# Nanobody substitutions against a Caudoviricetes DNA binding protein

Target, a DNA binding protein from unclassified Caudoviricetes: MAQKHTPTKAGNNLNQMRIMAGHTQQSLADAAGVSQKTISAIETGRIPFPTIQTAFSLAQALDCEPDDFMEFTFKKKPKTSTKLSSLKKKLSK

Starting nanobody binder, numbered sequentially: QVQLVESGGGSVQAGGSLRLSCAASGSTSGIAAMGWYRQAPGKQRELVAAILIAGETFYADFVKGRFTISRDNAKNTVYLQMNSLKPEDTAVYYCKATKRVSPGSTRRDHYWGQGTQVTVSS

Here is the predicted structure of the unmutated complex.
């Protein structure tokens, strides 16, 4: 068998968030300013550790925190943590 | 602006099957994805399956090949075929749609249905 990359939790989370956000790999790449190949590599596990810059760009495009797509996180907080108790926000979202 | 109506829920015995439907109406132009979430009593709502308008799908790990999401050619209705149901699948199932705010925008609006109950008896 050929050696294969194993999808990581981060890659699976990115895939989940991208699809439910209504993005193809290319449209997310455009929105985040990264290449489509980079997104594919993260989702398939070929890049198991995206750079901090890439993680922030993807999080900004998906309106989430960088660590939201790197592992399962059941967060109720907004993407900004300017408050001690998670926030206020459920307005138009 | 978008209304989502779920149907197809009900009670079944473990091992049974159900097919959920979600019909979108209203200003459906610009819908980019639709999906199914579920929420059991005392638990957080969790994504079950999602589908892009272009056809790419996502399934949560707990689905383990038992559920299939699909979209009708008209693109305004999605289905969740649920086979080999288990008591732990008991939950209210919600349809969600994601719509682009405008062409070229990265911003999204999200719409939810009212939910349909699925109950699986052992």
């Amino acid at each position: 068998m050929a050696q294969k990359h194993t999808p990581t939790k981060a890659g699976n989370n990115l895939n989940q968030m991208r699809i439910m956000a209504g993005h193809t790999q290319q449209s997310l790449a455009d929105a985040a300013g990264v290449s489509q190949k980079t997104i594919s590599a993260i989702e398939t596990g070929r890049i198991p550790f995206p750079t901090i810059q890439t993680a922030f760009s993807l999080a900004q495009a998906l309106d989430c925190e960088p660590d939201d797509f790197m592992e399962f996180t059941f967060k109720k907080k907004p993407k900004t943590s300017t408050k001690l108790s998670s926030l206020k926000k459920k307005l138009s979202k | 602006q978008v209304q989502l109506v779920e149907s197809g829920g009900g009670s079944v015995q473990a091992g049974g099957s159900l097919r959920l439907s979600c019909a979108a109406s209203g200003s459906t132009s610009g819908i980019a994805a639709m999906g199914w979430y579920r929420q059991a009593p005392g638990k957080q709502r969790e994504l079950v399956a999602a589908i892009l308008i272009a056809g790419e799908t996502f399934y949560a790990d707990f689905v383990k090949g038992r559920f299939t999401i699909s979209r009708d050619n008209a693109k305004n209705t999605v289905y969740l075929q649920m086979n080999s149901l288990k008591p732990e699948d008991t939950a209210v199932y919600y349809c969600k749609a994601t719509k682009r705010v405008s062409p070229g925008s990265t911003r999204r609006d999200h719409y939810w249905g009212q939910g349909t109950q699925v109950t699986v008896s052992s």

All structures and binding outcomes here are computed from modelled complexes rather than measured.

## CDR1 and CDR2 around target I19 and M20

With A to G at position 33 and G to K at position 35, predicted binding is far weaker than for the starting design, which remains the current lead. Binder A33 originally rests against target M20, which binder G35 grazes. The variant has no reliable pose, possibly because a long, charged lysine crowds this nonpolar spot.

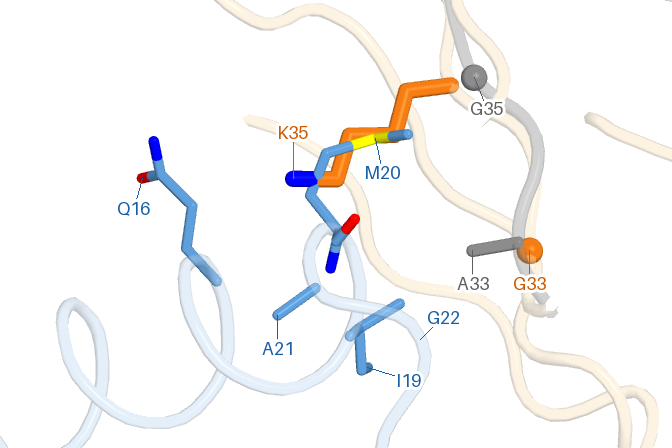
Positions 33 (A to G) and 35 (G to K), overlaid on the earlier pose near target I19 and M20, with old side chains gray, new ones orange and target residues blue. Dashes in these pictures mark polar contacts in a single prediction; a bond that most other predictions lack is treated as absent in the text.

Changing L to N at position 52 and T to I at position 57 helps predicted binding, and this variant becomes the current lead. Binder L52 lay against target I19, G22, H23 and T24. Asparagine keeps the I19 contact and hydrogen-bonds to the H23 backbone, while binder E56 no longer sits near the like-charged target E43. Either effect could contribute. Position 57 only brushes target I19 before and after.

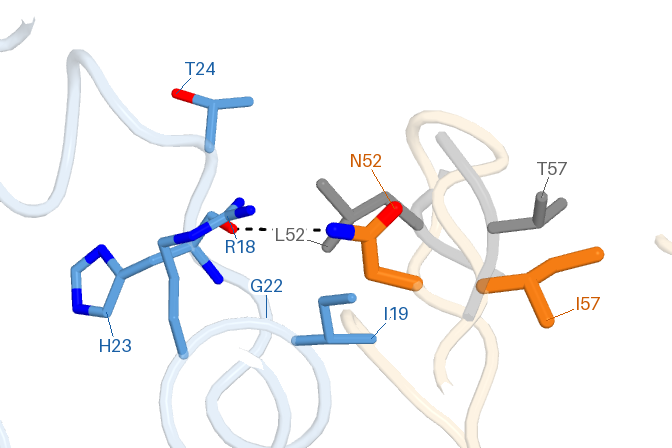
Positions 52 (L to N) and 57 (T to I) near target I19, G22, H23 and T24.

## CDR3 and CDR2 around target M20

The binder is altered by A to M at position 97 and T to N at position 98, and its modelled grip loosens sharply. Binder N98 keeps threonine's hydrogen bond to the target M20 backbone but loses its packing against M20 and A21, perhaps for lack of a methyl group. Binder M97 makes no stable contact, and R108 releases target H23.

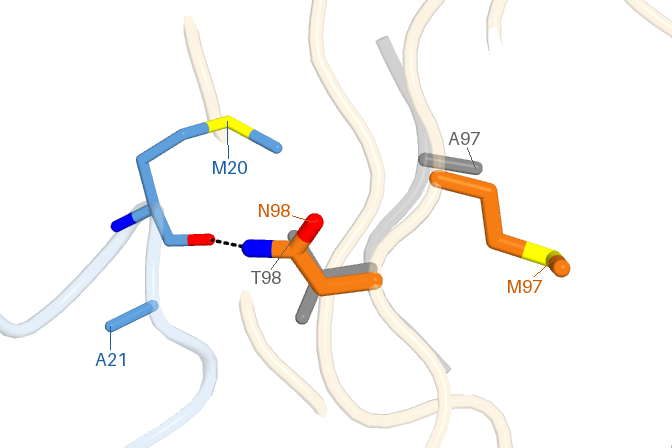
Positions 97 (A to M) and 98 (T to N) near target M20 and A21.

With A to F at position 50 and F to L at position 58, predicted binding falls far below the current lead. Both new residues touch target M20, but the pose shifts. Binder A33 and Y37 lose M20, and L47 moves to it from target Q16. The added ring may displace neighbors that already fit around the methionine.

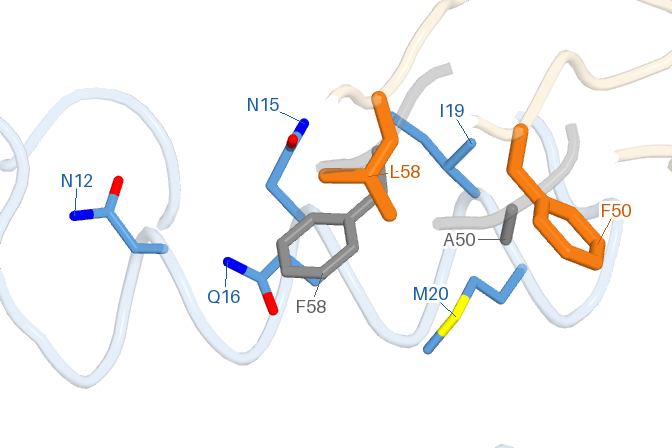
Positions 50 (A to F) and 58 (F to L) near target Q16, I19 and M20.

Changing M to I at position 34, I to N at 57, K to R at 96 and T to A at 106 hurts predicted binding. The contacts at the first three positions persist, but the shorter binder A106 lets go of target A31, and binder A50 and T98 stop packing against target M20. Reduced nonpolar contact is a plausible cause.

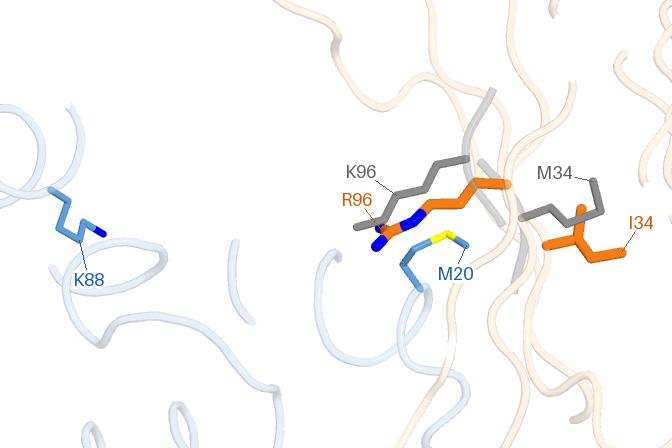
Positions 34 (M to I) and 96 (K to R) near target M20 and K88.

The binder receives A to T at position 33 and I to N at position 51, and its predicted grip is much weaker. These residues respectively touched target M20 and skimmed I19, and the variant lacks a dependable pose. Threonine may be too large beside M20, or asparagine may unsettle the binder's core.

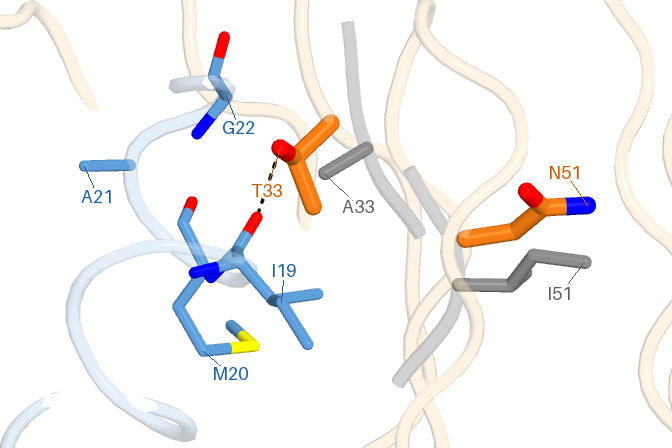
Positions 33 (A to T) and 51 (I to N) near target I19, M20 and A21.

With A to I at position 97, T to Y at 98, T to R at 106 and H to W at 110, computed binding is far weaker, and no credible pose emerges. Every side chain grows, including binder T98, which fit against target M20 and A21, and T106, which met target A31. Crowding is a likely explanation.

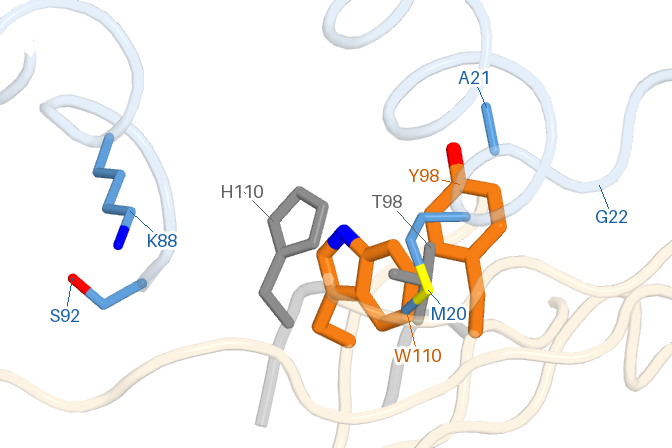
Positions 98 (T to Y) and 110 (H to W) near target M20, A21 and K88.

Changing F to Y at position 58 and T to W at position 98 greatly hurts predicted binding and leaves the pose uncertain. Tyrosine adds a hydroxyl to the binder ring lying against target Q16 and I19. Tryptophan, probably the larger disturbance, replaces the compact threonine bonded to the target M20 backbone.

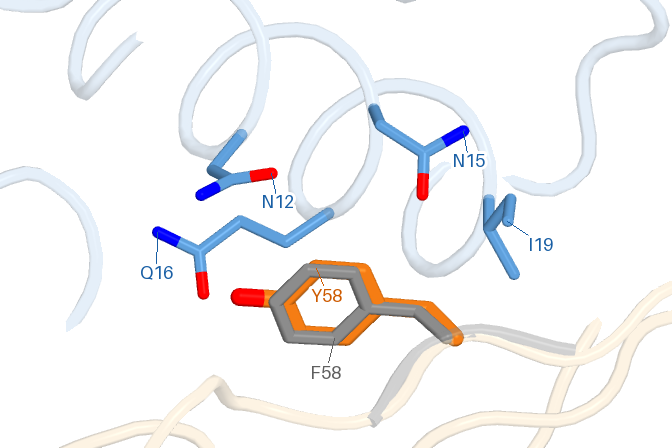
Position 58 (F to Y), overlaid on the earlier pose near target N15, Q16 and I19.

The binder takes K to D at position 96, T to F at 98, T to V at 106 and H to N at 110. Its modelled grip loosens severely, without a trustworthy pose. Aspartate lacks the long hydrocarbon stem that binder K96 could lay against target M20, and position 98 again carries a ring. Neither effect is isolated.

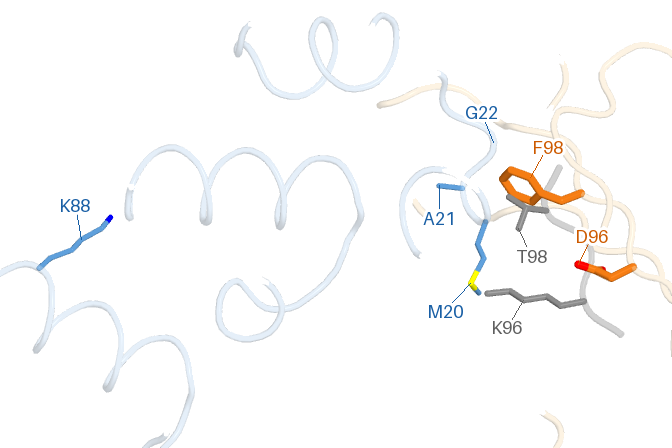
Positions 96 (K to D) and 98 (T to F) near target M20, A21 and K88.

## The loop at target G22 and H23

With M to G at position 34, N to R at 52, A to G at 97 and R to D at 108, predicted binding is far weaker, and the pose is unresolved. Binder N52 and R108 both hydrogen-bonded to target H23, with R108 also reaching the A21 backbone. Their replacements differ greatly in length and charge, and the glycines may destabilize the binder.

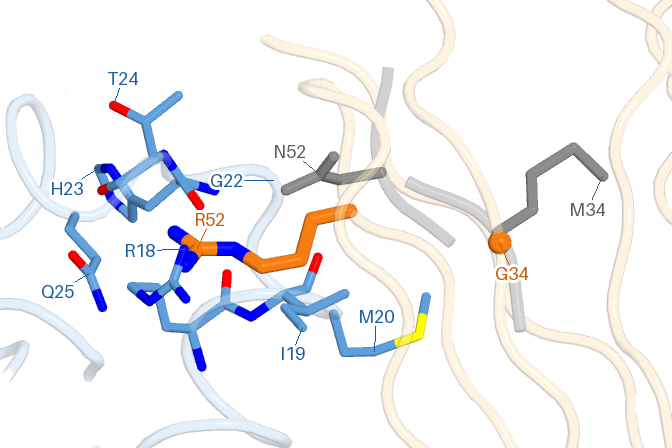
Positions 34 (M to G) and 52 (N to R), overlaid on the earlier pose near target I19, M20 and H23.

Changing N to Y at position 52 and K to W at position 96 badly hurts predicted binding, with no convincing pose. Binder N52 met target I19 and the H23 backbone, while K96 met target M20. Large aromatics may not fit at one or both sites.

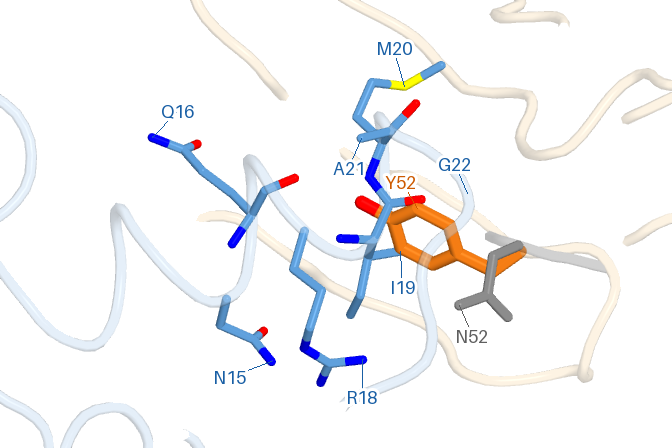
Position 52 (N to Y), overlaid on the earlier pose near target I19, M20 and G22.

The binder is altered by M to Y at position 34, N to T at 52, I to T at 57 and T to S at 106. Its predicted grip stays about the same, and the current lead stands. Binder T52 touches target I19 and G22 without the H23 hydrogen bond, suggesting that this bond is dispensable. Binder S106 only grazes target A31 and nearby residues, while positions 34 and 57 stay marginal.

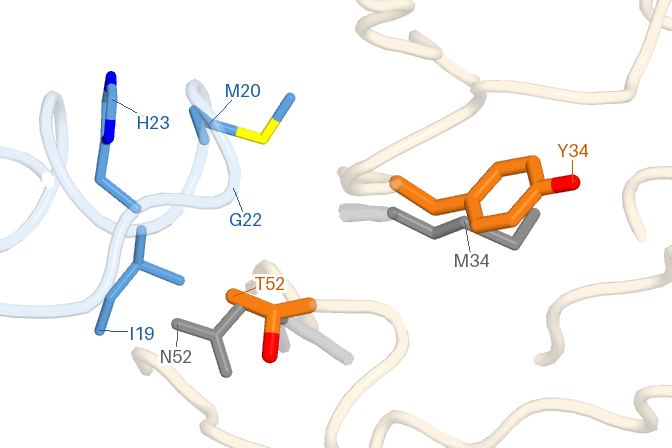
Positions 34 (M to Y) and 52 (N to T) near target I19, M20, G22 and H23.

## The target helix at Q16 and the surrounding rim

With E to N at position 56 and F to Q at position 58, predicted binding is far weaker, and the model finds no reliable pose. Neutral asparagine cannot reproduce the salt bridge from binder E56 to target R18, which may be the main cost. Glutamine also replaces the ring covering target Q16 and I19.

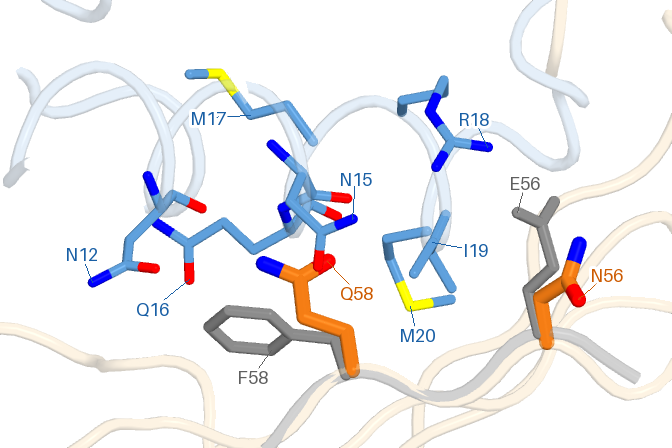
Positions 56 (E to N) and 58 (F to Q), overlaid on the earlier pose near target Q16, R18 and I19.

Changing A to M at position 32 and F to T at position 58 helps predicted binding, and both substitutions enter the current lead. Binder T58 retains contact with target Q16 and I19 and adds a hydrogen bond to N15, so its mix of methyl and hydroxyl appears to suit this partly polar surface. Binder M32 touches target G22 as alanine did, and binder R108 gains a hydrogen bond to the G22 backbone.

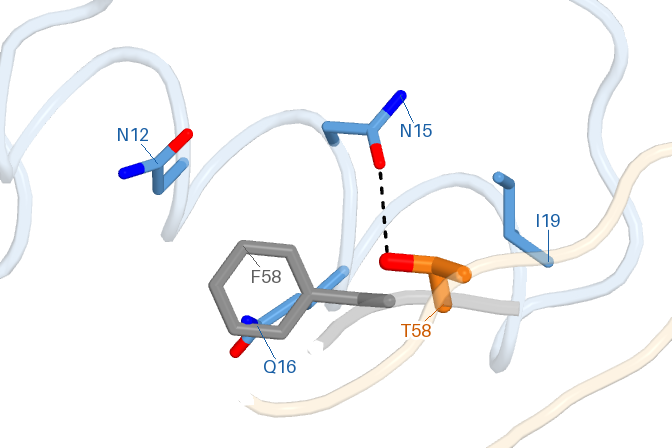
Position 58 (F to T) near target N15, Q16 and I19.

The binder receives A to G at positions 33 and 50, R to L at 108 and H to K at 110. Its modelled grip tightens, making this the current lead. Binder K110 forms a salt bridge with target D63, where histidine had no stable contact. Binder L108 gives up arginine's hydrogen bonds but still leans on target H23.

Both glycines largely withdraw from target M20, perhaps making room for the shift in pose that follows. Binder L47 and T58 now reach M20 as K96 leaves it, T98 bonds to the target A21 backbone, and T58 trades target N15 for Q16 as its hydrogen-bond partner. No substitution can be credited alone, but G33 is tolerated here, which points to K35 as the earlier problem.

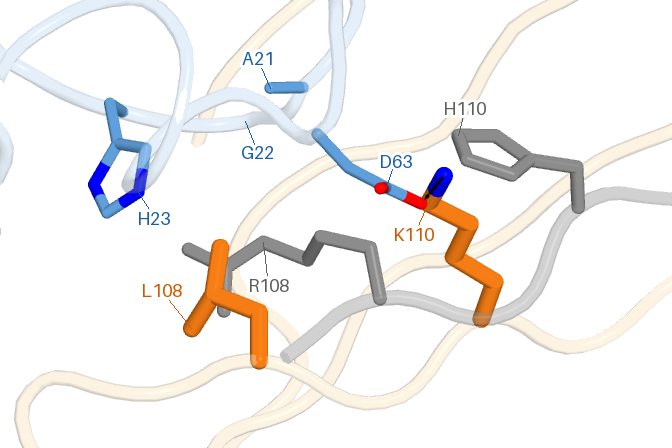
Positions 108 (R to L) and 110 (H to K) near target H23 and D63.

With T to I at position 58 and L to V at position 108, predicted binding is weaker, so neither is kept. Binder I58 preserves the packing but loses the hydrogen bond to target Q16, and the backbone bond from binder Y59 to Q16 also disappears. The shorter binder V108 scarcely reaches target H23. New contacts from binder M32 and N52 apparently do not compensate.

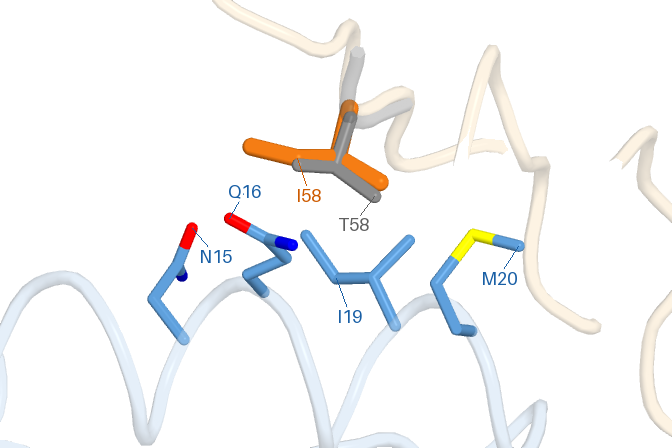
Position 58 (T to I) near target Q16, I19 and M20.

## What the predictions favor

The best design carries M32, G33, G50, N52, I57, T58, L108 and K110, and is predicted to bind far better than the start, with a confidently modelled interface.

Its sequence: QVQLVESGGGSVQAGGSLRLSCAASGSTSGIMGMGWYRQAPGKQRELVAGINIAGEITYADFVKGRFTISRDNAKNTVYLQMNSLKPEDTAVYYCKATKRVSPGSTRLDKYWGQGTQVTVSS

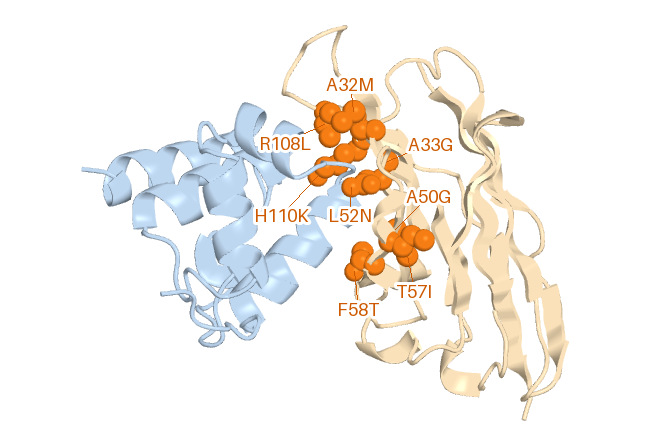
The final complex, with the target pale blue, the binder pale orange and side chains that differ from the start as orange spheres.

The predictions favor nonpolar contact around target I19 and M20, with binder Y37, L47 and T58 against the methionine and very small residues at 33 and 50. Compact polar side chains suit the binder positions that combine packing with hydrogen bonding: T58 at target Q16, N52 at G22 and H23, and T98 at A21. Binder M32, L108 and T106 add packing at target G22, H23 and D30/A31, respectively. Complementary charges complete the interface, with binder E56 facing target R18 and binder K110 facing target D63.

The predictions disfavor bulky residues at binder positions 35, 50 and 52, replacement of T98, and loss of the acid at 56. Because every variant combines substitutions, these individual preferences remain inferences.